# Reading a minibinder interface through its substitutions

A phenylalanine sits in a loop near the end of our target, an aldehyde-activating protein from Alphaproteobacteria. Four side chains of a 64-residue, three-helix minibinder gather around its ring.

Target: MGAAETSTGRCLCGAVQFELSAPPVMTLACHCTGCRRLTGSAYSVTGVYAKSAFAVTEGETVIGALHGEVRHHYCDRCKSWLFTQPPGAEVVNVRTTMLDDPPAAPPFVEIYTSRAFAWALIGAPHSYEEFPSPEAFPQLAAEFGARGD

Starting binder: GKYTSEELKEAKKLFMKEAKKVMPHLSEEEKEKEALELWLYYLFMLYAYGDPEAEKELKKYLEQ

Modelled complex:
Amino acid sequence: MGAAETSTGRCLCGAVQFELSAPPVMTLACHCTGCRRLTGSAYSVTGVYAKSAFAVTEGETVIGALHGEVRHHYCDRCKSWLFTQPPGAEVVNVRTTMLDDPPAAPPFVEIYTSRAFAWALIGAPHSYEEFPSPEAFPQLAAEFGARGD
Amino acid sequence: GKYTSEELKEAKKLFMKEAKKVMPHLSEEEKEKEALELWLYYLFMLYAYGDPEAEKELKKYLEQ
């Protein structure tokens, strides 16, 4: 029965809960110094999902860690960083570490490896010292989608 | 940042061309729309990693 079609996630304290009704269109790890500070970890872990596949099902988020127009969403009680969605975007960047049943596979792309701790490199299929070029990025997205097998 | 304003305009042209190549199943109208949405996501990611020219470009789309 279709429980496997919908993934659920939550903040540390459970006050904010969300669900995803489709698989991600990209997965990535970011080693940049901003992500390390935001997470308190060696890198952030993100799944990119269609906005139409994402819903907050319990509670409400607050905006934190502002980067001008970048909107990082947090639980106000426990301060978990849950997702990022700028105005106008048709996708959402979800912290897949907040999923109840997180993906077994590592992120498909790792970025800002120039800032990485050497011991924390994950060996993703695609690795960039900074960020994929505008010419390369659409092909990465297409390759990831084809792997949905 | 990584790009000047002029470089970002050229980057958009190249991005849109490459994006449409991976969308062969869509009509030309759908390709244009989907490629632009992907470009806006790419701009958002550039902005999130500290490129101030990407912020300026992204704001133009948000105001339209």

That ring is the target's Phe131, met by the binder's second helix. The structures here are computed, and so are the binding outcomes drawn from them; nothing is measured. Every substitution is in the binder, and each variant is built on and compared with the current lead, initially the starting design.

## Lys59Arg

With Lys59Arg, predicted binding is far weaker. Lys59, in helix 3, lies against target Glu69, but the variant cannot be placed reliably. Arginine keeps the positive charge, and the contacts leave the drop unexplained.

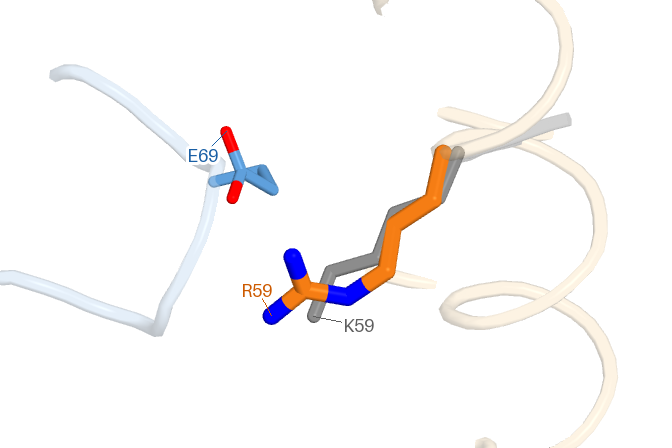
Lys59Arg overlaid on the earlier pose near target Glu69, with the old side chain gray, the new orange and target residues blue. Each close-up shows one of several predicted models, with close polar atoms joined by dashes; only those that persist from model to model count as bonds in the text.

## Tyr49Ile

With Tyr49Ile, the modelled complex seems more tightly bound. In helix 2, tyrosine reaches target Cys30, Cys32, Ile111, Tyr112 and Phe131; isoleucine keeps only the last two. The bulky ring may fit poorly beside the cysteines. This becomes the current lead.

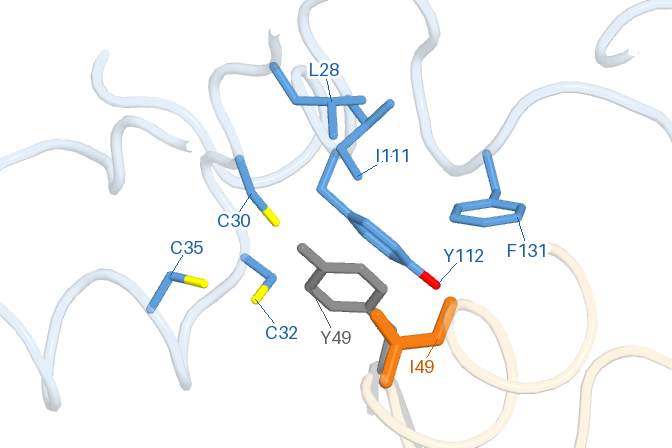
Tyr49Ile with target Cys30, Cys32, Tyr112 and Phe131.

## Ser5Glu, Leu14Ile, Glu37Lys and Ala48Ile

Provided these four are present, the predicted hold tightens. Ile48 settles against target Val70, which alanine only grazes, and Lys37 gains a contact with the oppositely charged target Glu90. In helix 1, Ile14 keeps leucine's contact with target Glu135, while position 5 stays off the interface. Credit cannot be divided, and all four carry forward.

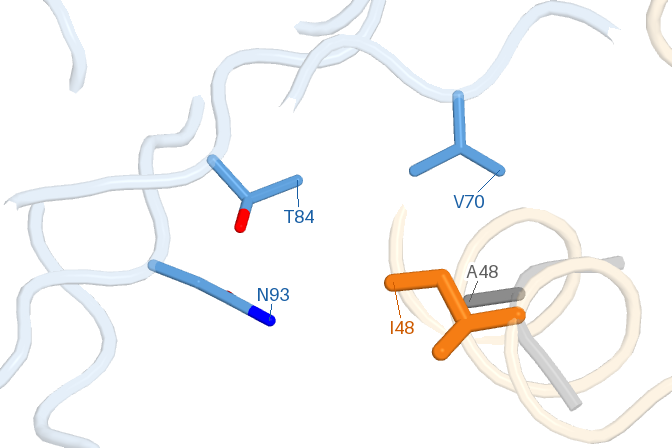
Ala48Ile with target Val70, Thr84 and Asn93.

## Thr4Ser, Ile14Leu, Ile48Ala and Ile49Tyr

This variant is predicted to bind more weakly than the current lead. Ala48 loosens the contact with target Val70 and Tyr49 returns to the target cysteines, either of which could hurt. Position 14 still meets target Glu135, and position 4 has no lasting contact.

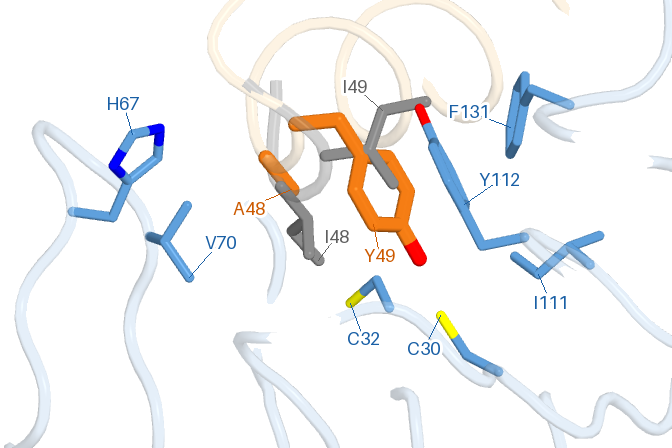
Ile49Tyr and Ile48Ala with target Cys30, Cys32, Val70 and Phe131.

## Lys2Pro, Lys37Glu, Tyr42Phe and Phe44Glu

With these substitutions, the modelled complex seems looser. Phe42 keeps its ring contacts but lacks the hydroxyl that hydrogen-bonds to target Pro132's backbone. Glu44 leaves target Val70, Thr84 and Pro86 for Ala89, Val91 and a hydrogen bond to Glu90's backbone, perhaps a poor trade. Glu37 loses target Glu90, and position 2 remains peripheral.

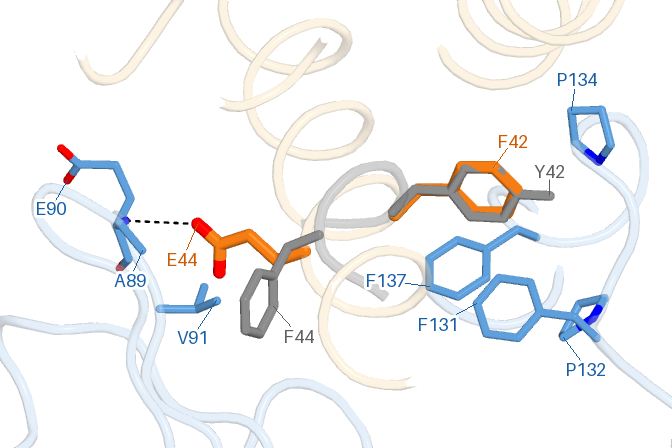
Tyr42Phe and Phe44Glu with target Glu90, Val91, Pro132 and Phe137.

## Glu18Asp, Lys37Tyr and Lys59Asn

Once these three are in place, the predicted hold loosens sharply. In the current lead, Glu18 lies against target Glu135 and Pro138, Lys37 meets target Glu90, and Lys59 has no lasting partner. The variant's placement is too uncertain to reveal a cause.

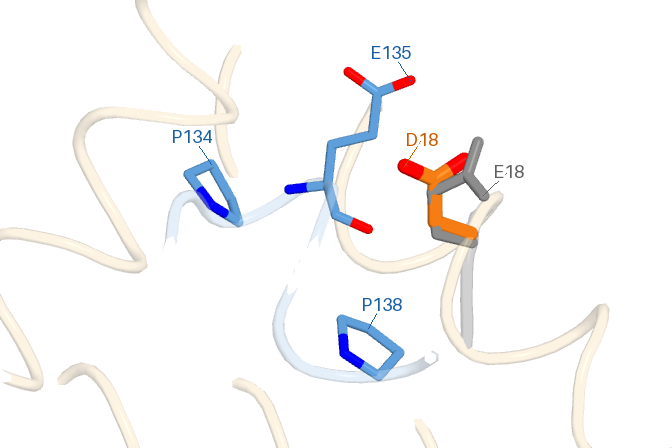
Glu18Asp overlaid on the earlier pose beside target Glu135 and Pro138.

## Leu36Gln, Leu38Phe and Tyr61Glu

This binder is predicted to bind more strongly. Leu38 touches only target Pro138, whereas Phe38 also reaches Phe137 and Ala141, plausibly covering more of that nonpolar helix face. Positions 36 and 61 stay off the interface, though indirect effects are possible. All three join the current lead.

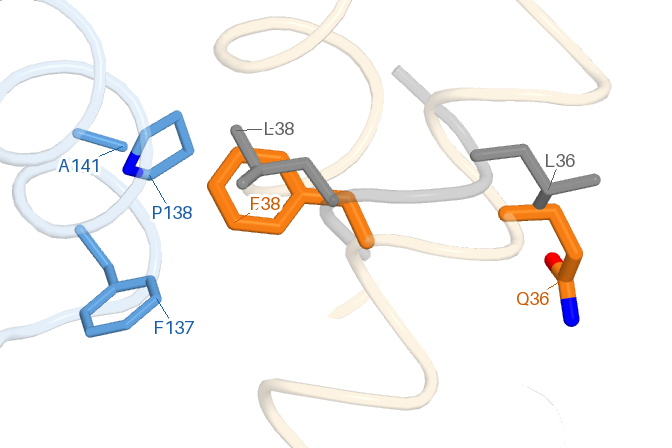
Leu38Phe and Leu36Gln, shown with target Phe137, Pro138 and Ala141.

## Gly1Arg, Glu18Tyr and Tyr42His

With this trio, the modelled complex seems far more loosely bound and has no dependable arrangement. The replaced residues each make a hydrogen bond to the target: Gly1's backbone to Glu130, Glu18 to Gln139, and Tyr42 to Pro132's backbone. Any of the changes could be responsible.

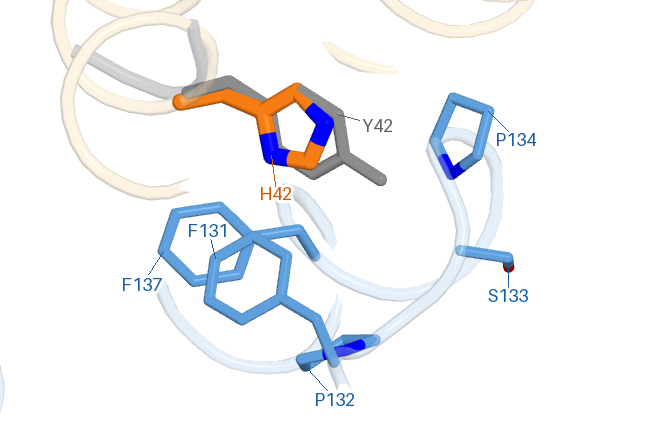
Tyr42His overlaid on the earlier pose among target Phe131, Pro132 and Phe137.

## Leu40Trp, Phe44Asp and Leu58Tyr

Given these changes, the predicted hold loosens, and the binder shifts. Asp44 abandons the target's Val70, Thr84 and Pro86 just as glutamate does, suggesting that this patch prefers a nonpolar partner. However, Trp40 also loses target Gly88, and Tyr58 loses a faint contact with target Pro87.

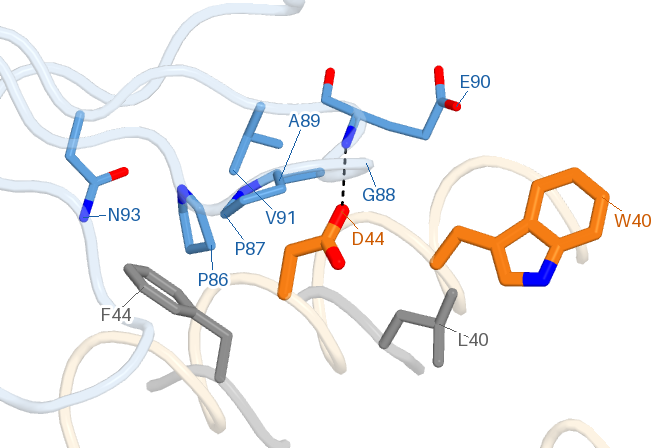
Phe44Asp and Leu40Trp with target Pro86, Gly88, Glu90 and Val91.

## Phe15Glu

The Phe15Glu variant is predicted to bind more weakly. Phenylalanine in helix 1 covers target Pro134, Phe137 and Pro138; glutamate keeps the prolines but loses Phe137. A carboxylate is probably a poor stand-in for a ring on this hydrophobic surface.

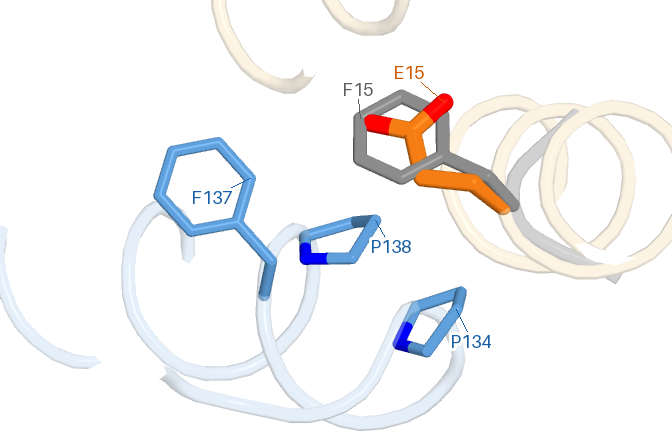
Phe15Glu with target Pro134, Phe137 and Pro138.

## Leu58Glu

With Leu58Glu, the modelled complex seems looser. Leucine only brushes target Pro87, and glutamate has no lasting contact. Binder Leu40 and Tyr41 also lose target Gly88 and Pro86, so Leu58 may help position its neighbours.

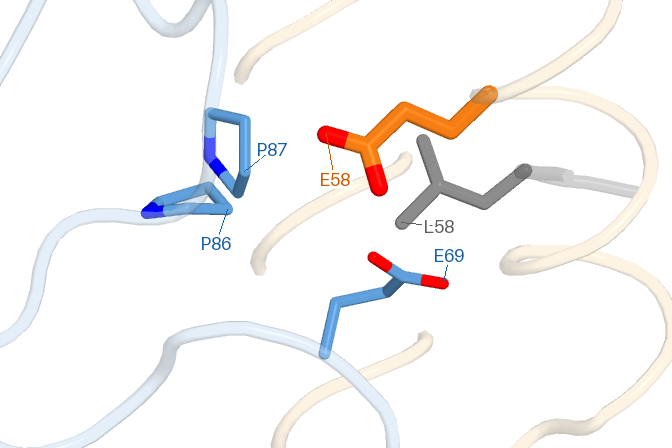
Leu58Glu with target Glu69, Pro86 and Pro87.

## Phe15Tyr, Lys37Glu, Tyr42Leu and Leu46Tyr

When all four are present, the predicted hold loosens greatly, leaving no trustworthy placement. Phe15, Tyr42 and Leu46 normally cover the target's Phe131 and Phe137 between them, while Lys37 meets target Glu90. Reshaping so much of that surface at once may spoil the fit.

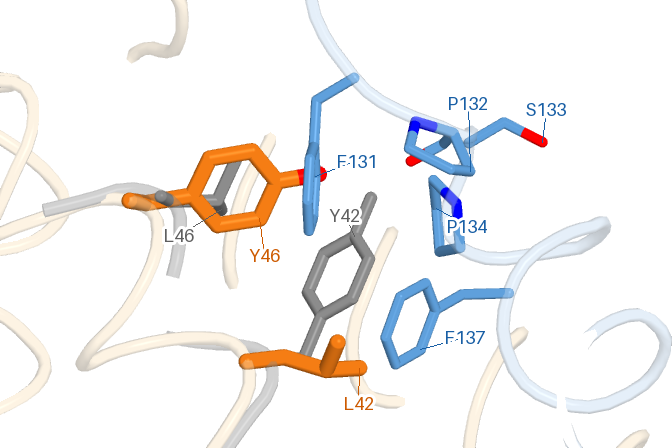
Tyr42Leu and Leu46Tyr overlaid on the earlier pose near target Phe131 and Phe137.

## Lys37Met

The Lys37Met variant is predicted to bind about as strongly as the current lead. Methionine keeps the contact with target Glu90, suggesting that a positive charge is dispensable here. Lys37 stays.

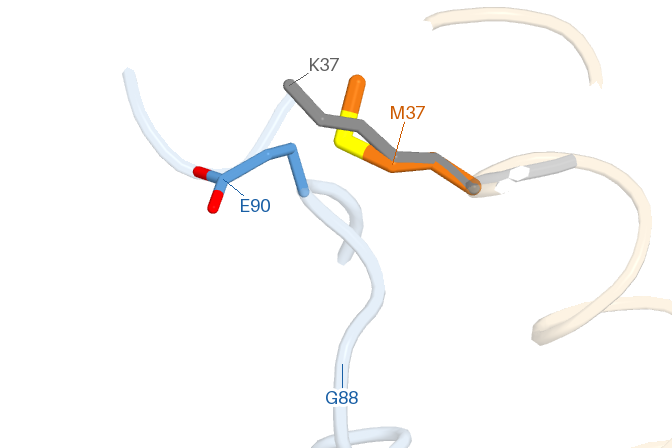
Lys37Met with target Gly88 and Glu90.

## Tyr47Gln

With Tyr47Gln, the modelled complex seems about as tight. Glutamine keeps target Val70 but loses target His67, including a hydrogen bond to its backbone, which apparently adds little. Tyr47 stays.

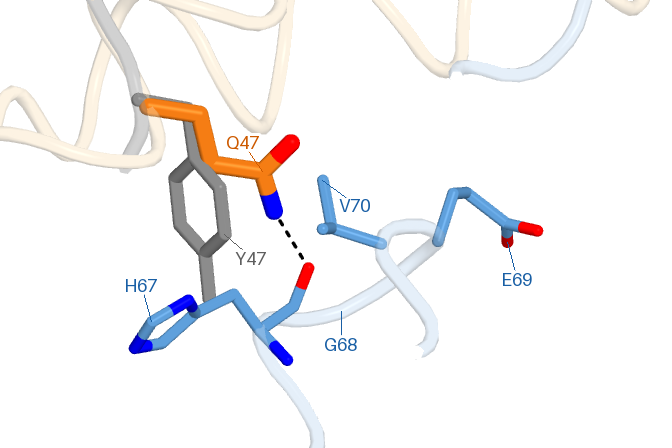
Tyr47Gln with target His67 and Val70.

## Ile49Ser

Provided Ile49Ser is present, the predicted hold is about unchanged. Serine keeps target Tyr112 and gives up Phe131. The earlier gain here therefore probably comes from removing tyrosine more than from adding isoleucine. Ile49 stays.

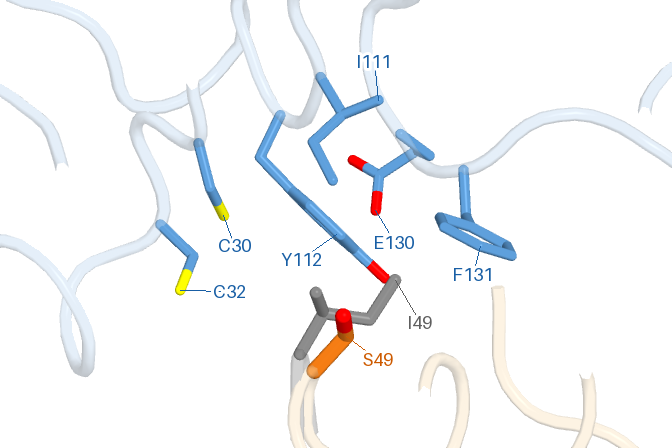
Ile49Ser with target Tyr112 and Phe131.

## Glu18Asp, Ala19Val and Tyr42Ser

This binder is predicted to bind far more weakly, and its position is uncertain. Glu18 and Ala19 normally sit against target Pro138, while Tyr42 spans target Phe131 to Phe137. Serine is too small to cover that span, though the helix 1 changes may also hurt.

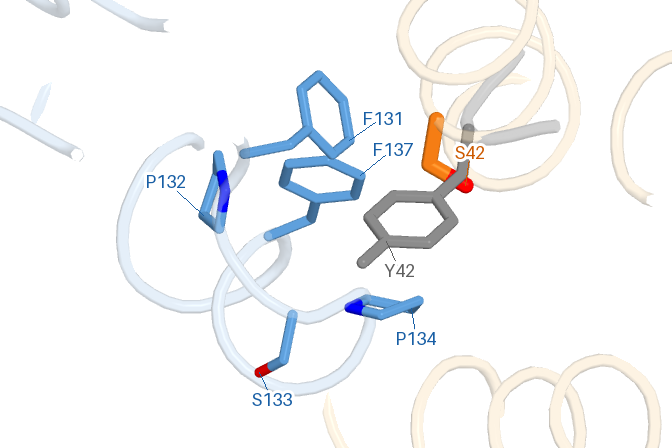
Tyr42Ser with target Phe131, Pro132, Pro134 and Phe137.

## Leu62Arg

With Leu62Arg, the modelled complex seems looser. Leucine in helix 3 rests against target Pro87, while arginine finds no lasting partner. Binder Leu40 and Tyr41 lose target Gly88 and Ala89 too, suggesting that leucine helps seat the binder on this loop.

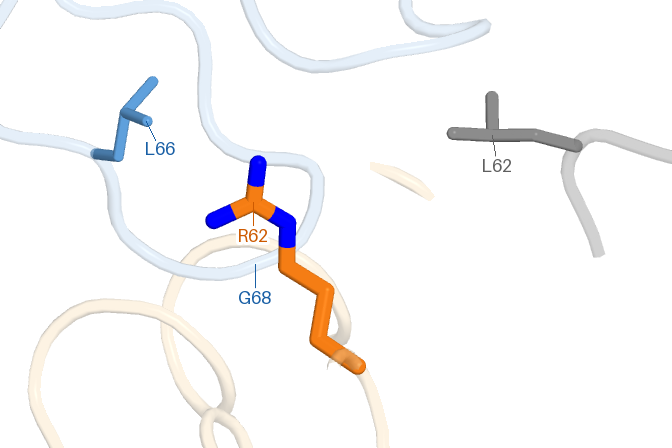
Leu62Arg near target Leu66 and Gly68, with the old binder overlaid on the new pose.

## Ile14Glu, Phe38Leu and Ile49Tyr

With these three in place, the predicted hold loosens markedly. Glu14 loses target Pro134 and sits against the like-charged Glu135. Leu38 gives up target Phe137 and Ala141. Tyr49 returns to the target cysteines and adds a backbone hydrogen bond to target Tyr112, but its extra contacts do not rescue the variant.

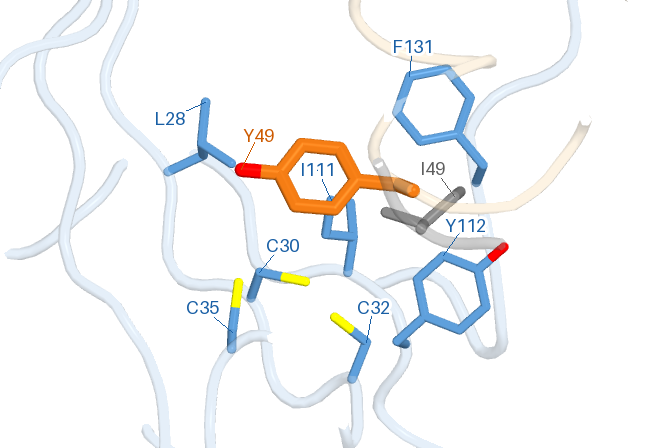
Ile49Tyr with target Cys30, Cys32, Cys35, Tyr112 and Phe131.

## What this target wants

The best design overall is the one completed by Leu36Gln, Leu38Phe and Tyr61Glu. It also carries Ser5Glu, Leu14Ile, Glu37Lys, Ala48Ile and Tyr49Ile, and is predicted to bind far more strongly than the start.

Final binder: GKYTEEELKEAKKIFMKEAKKVMPHLSEEEKEKEAQKFWLYYLFMLYIIGDPEAEKELKKELEQ

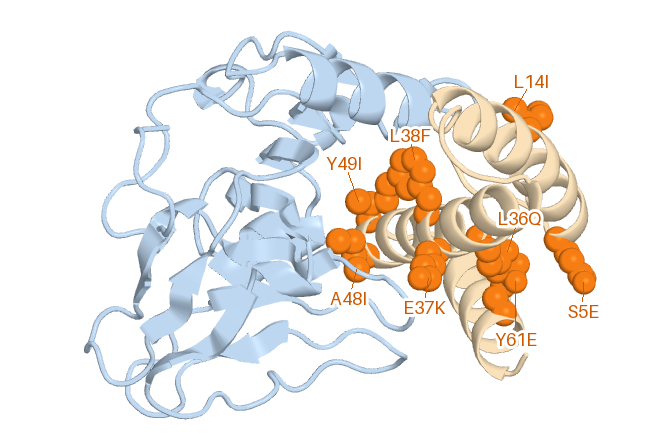
The final complex, with the target pale blue, the binder pale orange and side chains that differ from the start as orange spheres.

The predictions favor nonpolar cover for the target's Phe131, Pro134, Phe137 and Pro138, with aromatic rings at binder positions 15, 38 and 42. Every variant replacing Tyr42 fares worse, though none changes it alone. Binder Met45 and Leu46 also meet Phe131, and Tyr41 bridges target Phe137 and Val91 while hydrogen-bonding to Asn93, but their individual contributions are untested.

Across the site, the predictions favor binder Phe44 and Ile48 against target Val70, on evidence from combined changes, and leucines at binder positions 58 and 62 near target Pro87. Binder positions 37 and 47 tolerate methionine and glutamine respectively, while 49 accepts isoleucine or serine.

They argue against binder tyrosine at 49, arginine at 59 or 62, and acidic side chains at 15, 58 and probably 44.